# Nanobody substitutions at an acidic helix of a SiaC family protein

A glutamate sits at the centre of an acidic helix, flanked by further carboxylates and by leucine and isoleucine side chains. This site belongs to the target, a SiaC family regulatory phosphoprotein domain-containing protein from Flammeovirgaceae. The binder is a nanobody of 123 residues. All structures and binding outcomes here are computed; none is measured.

Target sequence: MEKLFIKKKEFVPEVNFDPTKGLLEISGQSYHEYTAEFFEPLFVWVSKYLETSGLNVTLNYKMTYFNTASSKSFFKIIEMLQEYQEKGKGDAVVNWYYKKDDEDMLETGEDFISDSGWKNINLIAY

Starting nanobody: QVQLQESGGGLVQAGSSLRLACAATGSLFDIRIRGWYRQAPGKQRGMVAIIRSNGRTKYADSVKGRFTISRDNAKNTVYLQMNSLKPEDTATYYCHALDREVDDGNVIIYLYWGQGTQVTVSS

Here is the predicted structure of the unmutated complex.
């Protein structure tokens, strides 16, 4: 499985998926018209990785701004990790980072917890 | 102990309106009634409407323009006004709350669900 790296640009997040460490990171801003096209290869990569991996997987989100389409895409990847763990393939955890005093970002993370019912979503202030 | 008290469900004809209410009692830390989820037979529970702490709202696409969520902070009560009901809205509606424990920048979330109130919409 090859590493997936996408360089940060204005309104395009940085993506850093390391298959050997089981470390998946998405950070920055995600606010553009073609969000579905941006995230589709990420879904393909994660799906293939989770089919073949036996590692513990950590997903880090450190977002500063994003649109509704992006938040739906974030949640789809969370659901993939939840399924991976629930099928007993390996442990998985999601770290949702939010700046101290960013109540909207914190509540977005709470929505993910409520929508999934999954206890392995951590809300991390920085 | 946190208790969620739901009311306002029932059997109505298509095109009718219903108003759901949810009040919370008890709290260990920082209870917040977030809104309403629903589950039809054979389907997963899904978000219907959420009200954020700053009053901003979020709706499932299927209910936008027909449902309105609101909060009465004095009564610690959240309402869901459901207008122009359709047979597709038939489900058990669950009040949803969370309690937030903050410990030195770490946040622990405790999820709470009401017992559910049935909404049945006949054609």
């Amino acid at each position: 499985m090859e590493k997936l790296f996408i360089k940060k640009k204005e309104f395009v997040p940085e993506v850093n998926f390391d298959p050997t460490k089981g470390l998946l990171e998405i950070s920055g801003q995600s606010y553009h018209e073609y969000t579905a096209e941006f995230f589709e290869p990420l879904f393909v990569w994660v799906s293939k990785y989770l089919e073949t991996s036996g590692l513990n997987v950590t997903l880090n989100y450190k977002m500063t701004y994003f649109n509704t389409a992006s938040s739906k895409s974030f949640f789809k990847i969370i659901e993939m990790l939840q399924e991976y763990q629930e099928k007993g393939k390996g442990d998985a955890v999601v770290n949702w980072y939010y700046k101290k005093d960013d109540e909207d970002m914190l509540e977005t993370g709470e929505d993910f917890i409520s929508d999934s019912g999954w206890k392995n979503i951590n809300l991390i202030a920085y | 102990q946190v208790q969620l008290q739901e009311s306002g469900g029932g059997l109505v004809q298509a095109g009718s309106s219903l108003r759901l209410a949810c009040a919370a009692t008890g709290s260990l830390f920082d209870i917040r009634i977030r809104g309403w989820y629903r589950q039809a037979p054979g389907k997963q529970r899904g978000m219907v409407a959420i009200i954020r702490s700053n009053g901003r709202t979020k709706y499932a696409d299927s209910v936008k323009g027909r449902f309105t969520i609101s909060r009465d902070n004095a009564k610690n009560t959240v309402y869901l006004q459901m207008n122009s009901l359709k047979p597709e809205d038939t489900a058990t509606y669950y009040c949803h709350a969370l309690d937030r424990e903050v410990d030195d920048g770490n946040v622990i979330i405790y999820l709470y669900w009401g017992q559910g109130t049935q909404v049945t919409v006949s054609s």

Numbering is sequential along each chain rather than by an antibody scheme. Substitutions are always in the binder, and their contact partners are always in the target. Each variant is compared with the baseline, the best design so far.

## 1. R32->L + S53->R + V107->I

If these substitutions are engineered into the binder, the target is predicted to find it a looser partner. In CDR1, R32 forms salt bridges with target E103 and E107, whereas leucine only grazes E107. In CDR2, R53 keeps the backbone hydrogen bond to E107 but loses the serine's other one. CDR3 I107 rests against L123, and binder R34 loses its bridge to E110. Reduced charge pairing is a plausible cause, and the baseline stands.

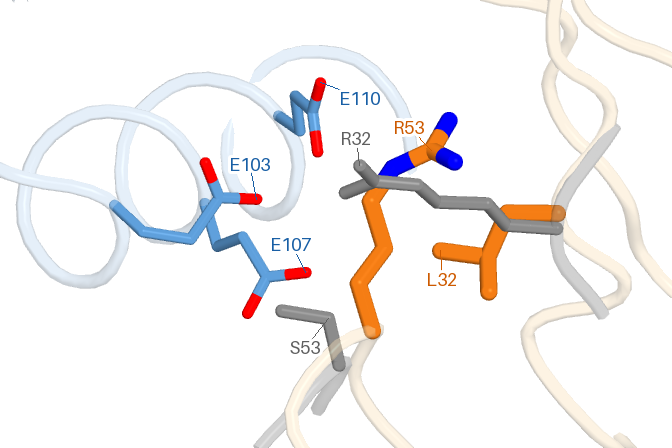
S53->R and R32->L near target E103, E107 and E110, with old side chains gray, new ones orange and target residues blue. These views use one predicted model apiece and draw its polar contacts as dashes; the text counts only contacts that most of the models share.

## 2. R34->N + N54->K + L111->Y

Upon these substitutions, the complex is predicted to form far less readily. In the baseline, CDR1 R34 pairs with target E110 and D111, CDR2 N54 hydrogen-bonds to D104, and CDR3 L111 lies against I113 and S114. The variant cannot be placed reliably on the target, so its contacts are unknown and no single change can be blamed.

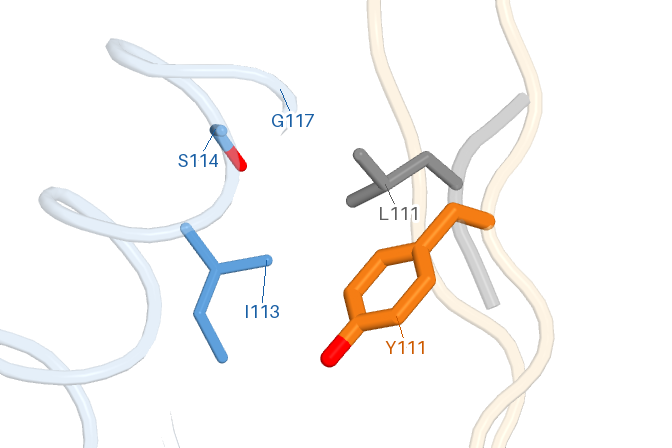
L111->Y near target I113, S114 and G117, with the variant laid onto the earlier design's pose.

## 3. V107->I

This CDR3 substitution leaves predicted binding about as it is. Valine only brushes target Y98 and L123, while the longer isoleucine meets L106. Elsewhere, binder R100 gains a salt bridge to E107, and R52 loses a hydrogen bond to the D104 backbone. The extra hydrophobic contact brings no evident net benefit, and valine stays.

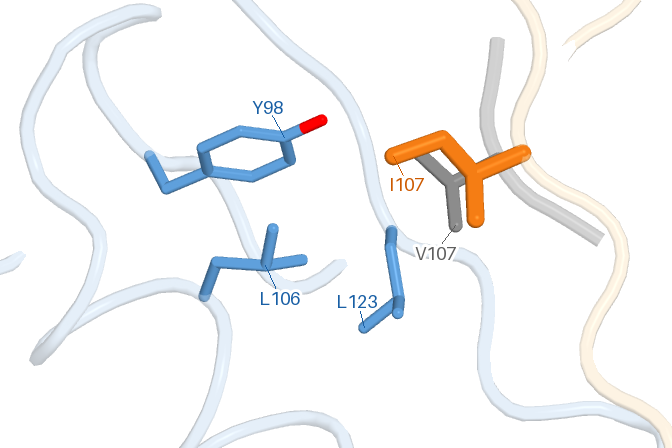
V107->I near target Y98, L106 and L123.

## 4. S53->M + R56->K + I109->F

In this variant, the modelled interaction is greatly weakened, and no dependable complex emerges. Methionine lacks the hydroxyl that S53 offers target E107, and lysine shortens the CDR2 side chain that pairs with D104. Phenylalanine adds bulk where CDR3 I109 meets E110 and L123. Crowding or lost polar contacts could be responsible.

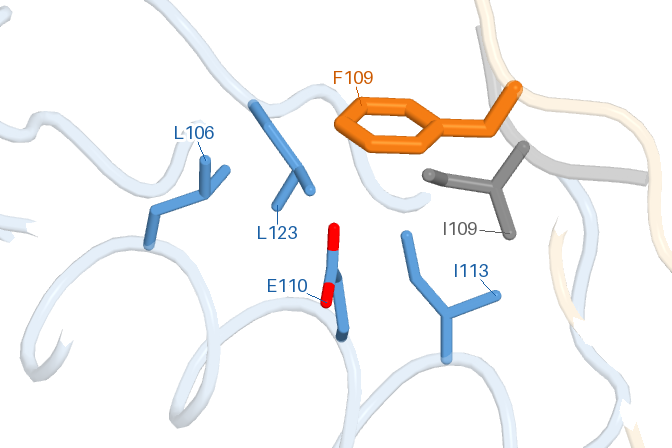
I109->F near target L106, E110, I113 and L123.

## 5. I50->Y + R52->T + V107->I

With these substitutions, the target is expected to find the binder a much looser partner. CDR2 I50 only skims target D111, but R52 bridges E107 and D111 and hydrogen-bonds to the D104 backbone. Short, neutral threonine cannot reproduce that network. Since V107->I alone changes little, suspicion falls on the CDR2 pair, although the binding geometry is too uncertain to inspect.

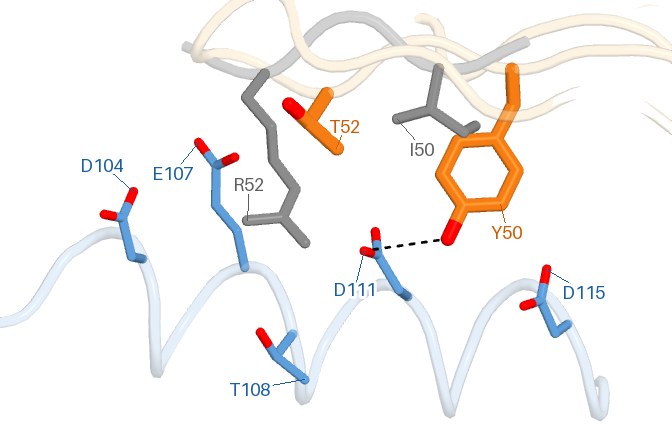
R52->T and I50->Y near target D104, E107, T108, D111 and D115.

## 6. N54->R + L98->K + I109->V

Upon this combination, the complex is predicted to form much less readily, with no trustworthy arrangement of the chains. In the baseline, N54 hydrogen-bonds to target D104, and CDR3 L98 and I109 both lie against E110. A glutamate's hydrocarbon stem can favor a nonpolar neighbor, which may explain why added positive charge does not suffice here.

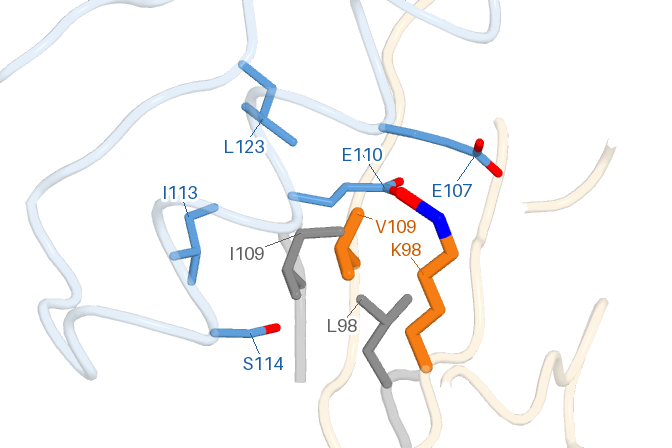
L98->K and I109->V near target E107, E110, I113, S114 and L123.

## 7. I109->V

On its own, this CDR3 substitution strengthens predicted binding. Valine keeps the contact with target E110 and trades L123 for I113, so the smaller side chain may fit the helix better. The gain comes even though binder R52 loses its bond to the D104 backbone and framework D61 its salt bridge to K72. Variant 6 therefore probably suffers from its other changes or their combination. V109 enters the baseline.

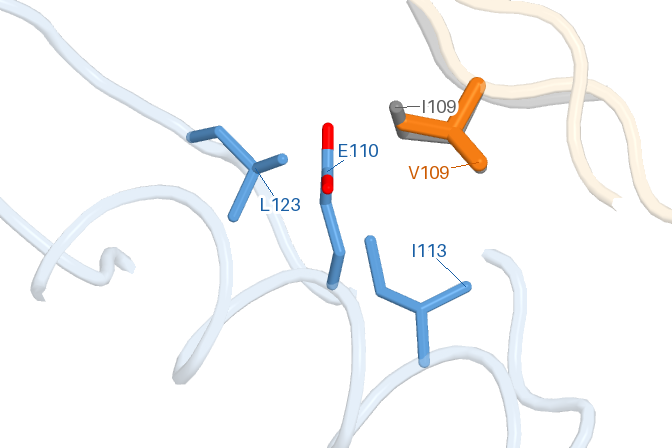
I109->V near target E110, I113 and L123.

## 8. I50->M + R100->K + V107->R

In this variant, the computed interaction is severely weakened, and the binder finds no credible placement. Baseline R100, in CDR3, pairs with target E103, E107 and E110 and leans on L106. Lysine keeps the charge but lacks arginine's broad guanidinium group. R107 introduces charge where valine touches L106 and L123, while M50 replaces a marginal contact with D111. Either CDR3 change is a plausible cause.

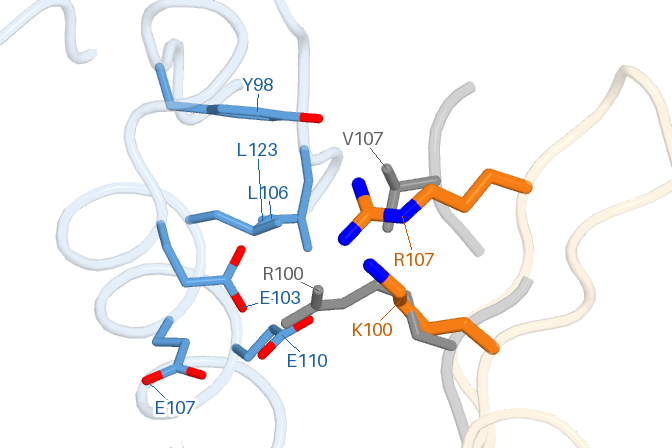
V107->R and R100->K near target Y98, E103, L106, E107, E110 and L123, with the variant laid onto the earlier design's pose.

## 9. H96->F + R100->K + G105->N

If these CDR3 substitutions are introduced, the target is predicted to find the binder a far looser partner. F96 still touches target S114 but cannot make the histidine's hydrogen bond. Binder K100 retains L106 and none of the arginine's salt bridges. N105 gains a hydrogen bond to the target's own K100. The binder also shifts, separating R34 from E110 and D111. Lost polar anchoring probably outweighs the new contacts, and the baseline is unchanged.

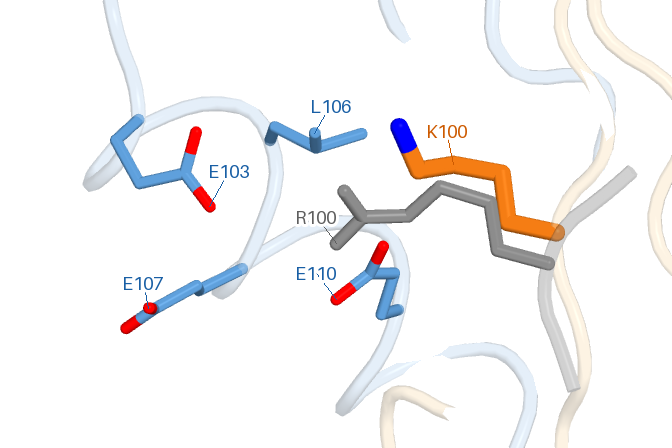
R100->K near target E103, L106, E107 and E110.

## 10. F29->Y + R34->M + K58->R

Upon these substitutions, the complex is predicted to form more readily. In CDR2, K58 hardly reaches target D115, whereas arginine forms a salt bridge with it. M34 gives up the bridges to E110 and D111, and CDR1 position 29 makes no persistent contact either way. Binder R52 now also pairs with E110 and I33 settles against it, while S53 releases E107. This rearrangement may compensate for R34, which proves dispensable here. All three substitutions are carried forward.

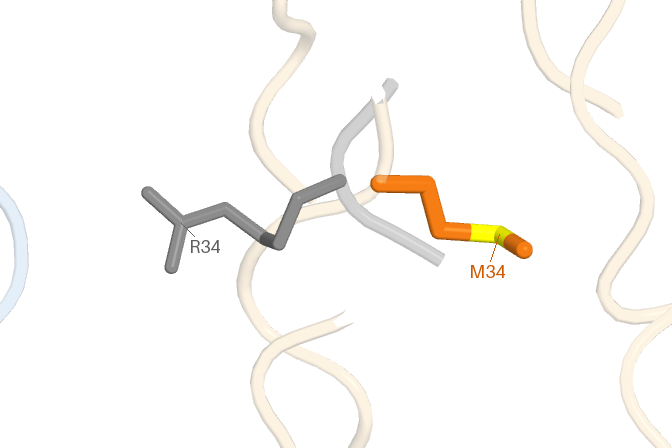
R34->M, with the old binder laid onto the new pose and no target residue close enough to be drawn.

## 11. R52->K + R100->N + L111->Y

Together these substitutions sharply weaken predicted binding and leave the contacts unresolved. Baseline R52 pairs with target E107, E110 and D111, and R100 with E103 and E110. Lysine offers fewer hydrogen-bond donors, and asparagine has no charge. Tyrosine may also crowd the spot where L111 meets I113 and G117, a suspicion consistent with variant 2.

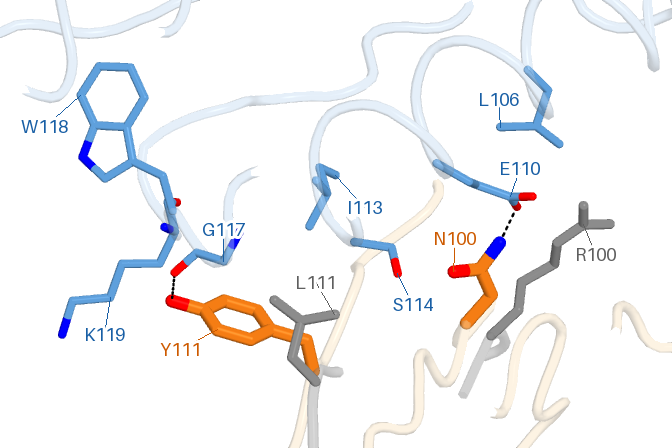
L111->Y and R100->N near target L106, E110, I113, S114, G117, W118 and K119.

## 12. I50->W + N54->G + N106->E

In this variant, the modelled interaction is strengthened. I50 has no lasting target contact, but tryptophan lies across D111 and S114 and hydrogen-bonds to D115. Its indole offers both a broad surface and an NH donor suited to a carboxylate. Framework Y37 gains contacts with S116 and the D115 backbone, while V109 leaves I113. Positions 54 and 106 make no sustained contact before or after, so W50 is the likeliest contributor, though it is not tested alone. All three join the baseline.

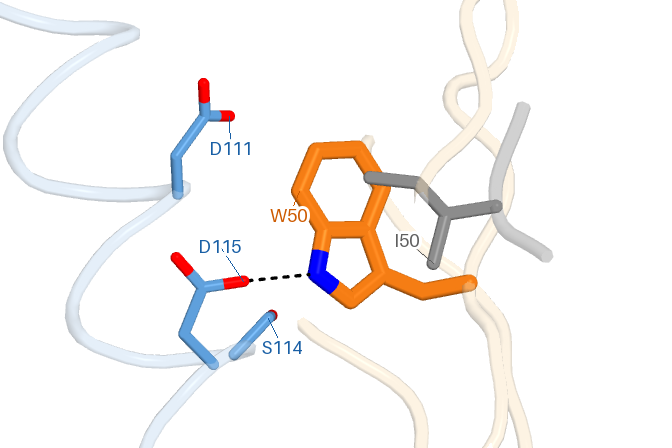
I50->W near target D111, S114 and D115.

## 13. R32->Y

With this substitution, the target is expected to find the binder a looser partner. R32 pairs with target E107, whereas tyrosine makes no stable contact. Binder R52 also loses its bridge to E107. Weaker pairing with this glutamate probably accounts for the decline, and arginine stays.

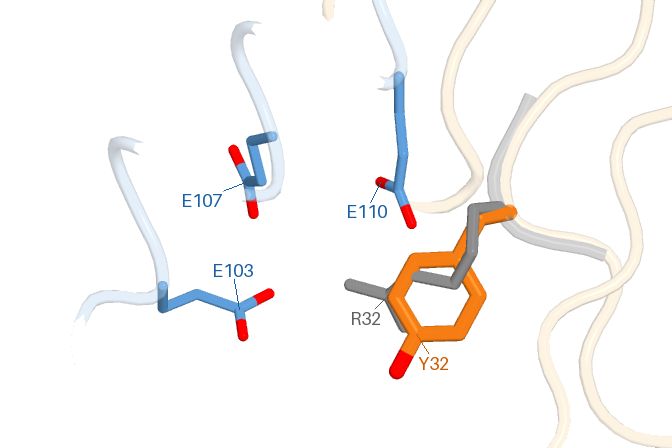
R32->Y near target E103, E107 and E110.

## 14. R32->L + I33->N + H96->S

Upon these substitutions, the complex is predicted to form about as readily. L32 exchanges the salt bridge to target E107 for a nonpolar contact with E110, and S96 loses the hydrogen bond to S114. In CDR1, I33 lies against E110 and S114, whereas N33 hydrogen-bonds to D111 and S114. These bonds may offset the losses, suggesting that R32 and H96 are replaceable given compensation. The baseline is retained.

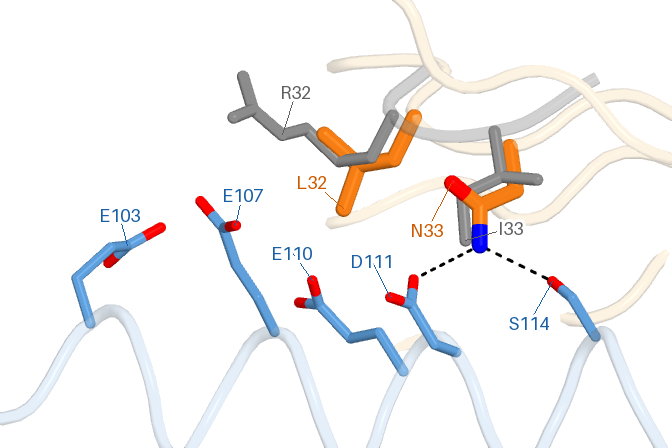
I33->N and R32->L near target E103, E107, E110, D111 and S114.

## 15. V107->M

This substitution weakens predicted binding. Methionine extends the valine's contact with target L106 to Y98 and L123. However, binder R100 loses L106 and R52 loses its bridge to E107, although R32 gains one to E110. The longer side chain may disturb these neighbors, but the contacts do not fully explain the result. Valine stays.

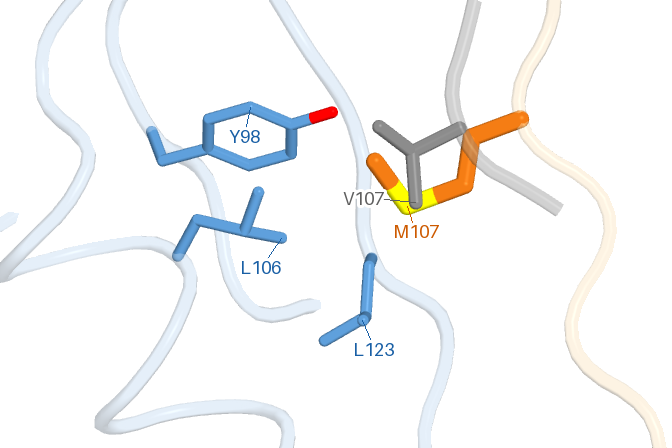
V107->M near target Y98, L106 and L123.

## The final design and what the target favors

The best design is variant 12, predicted to bind far better than the starting nanobody. It carries F29->Y + R34->M + I50->W + N54->G + K58->R + N106->E + I109->V.

Final nanobody: QVQLQESGGGLVQAGSSLRLACAATGSLYDIRIMGWYRQAPGKQRGMVAWIRSGGRTRYADSVKGRFTISRDNAKNTVYLQMNSLKPEDTATYYCHALDREVDDGEVIVYLYWGQGTQVTVSS

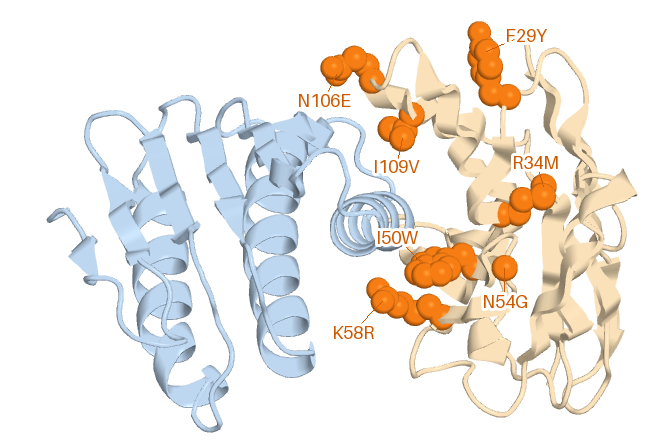
The final complex, with the target pale blue, the binder pale orange and side chains that differ from the start as orange spheres.

The predictions favor arginines along the acidic helix. Binder R52 engages target E107, E110 and D111, and R100 engages E103 and E110. R32 and R56 add pairing with E107, and R58 with D111 and D115. Every variant replacing R52 or R100 fares far worse, even with lysine, though always alongside other changes.

Toward the helix end, the models favor side chains that combine surface with hydrogen bonding: W50 at target D115, H96 at S114, and Y37 along the backbone from S114 to G117. Modest aliphatic residues suit CDR3, with L98 against E110 and I113, V107 against L106, L111 against I113, and valine preferred to isoleucine at 109.

The predictions argue against methionine at binder position 107, uncompensated loss of R32 and, less conclusively, aromatic bulk at 109 or 111. Placement appears to matter more than net charge, since the final design improves with R34 removed and a glutamate added.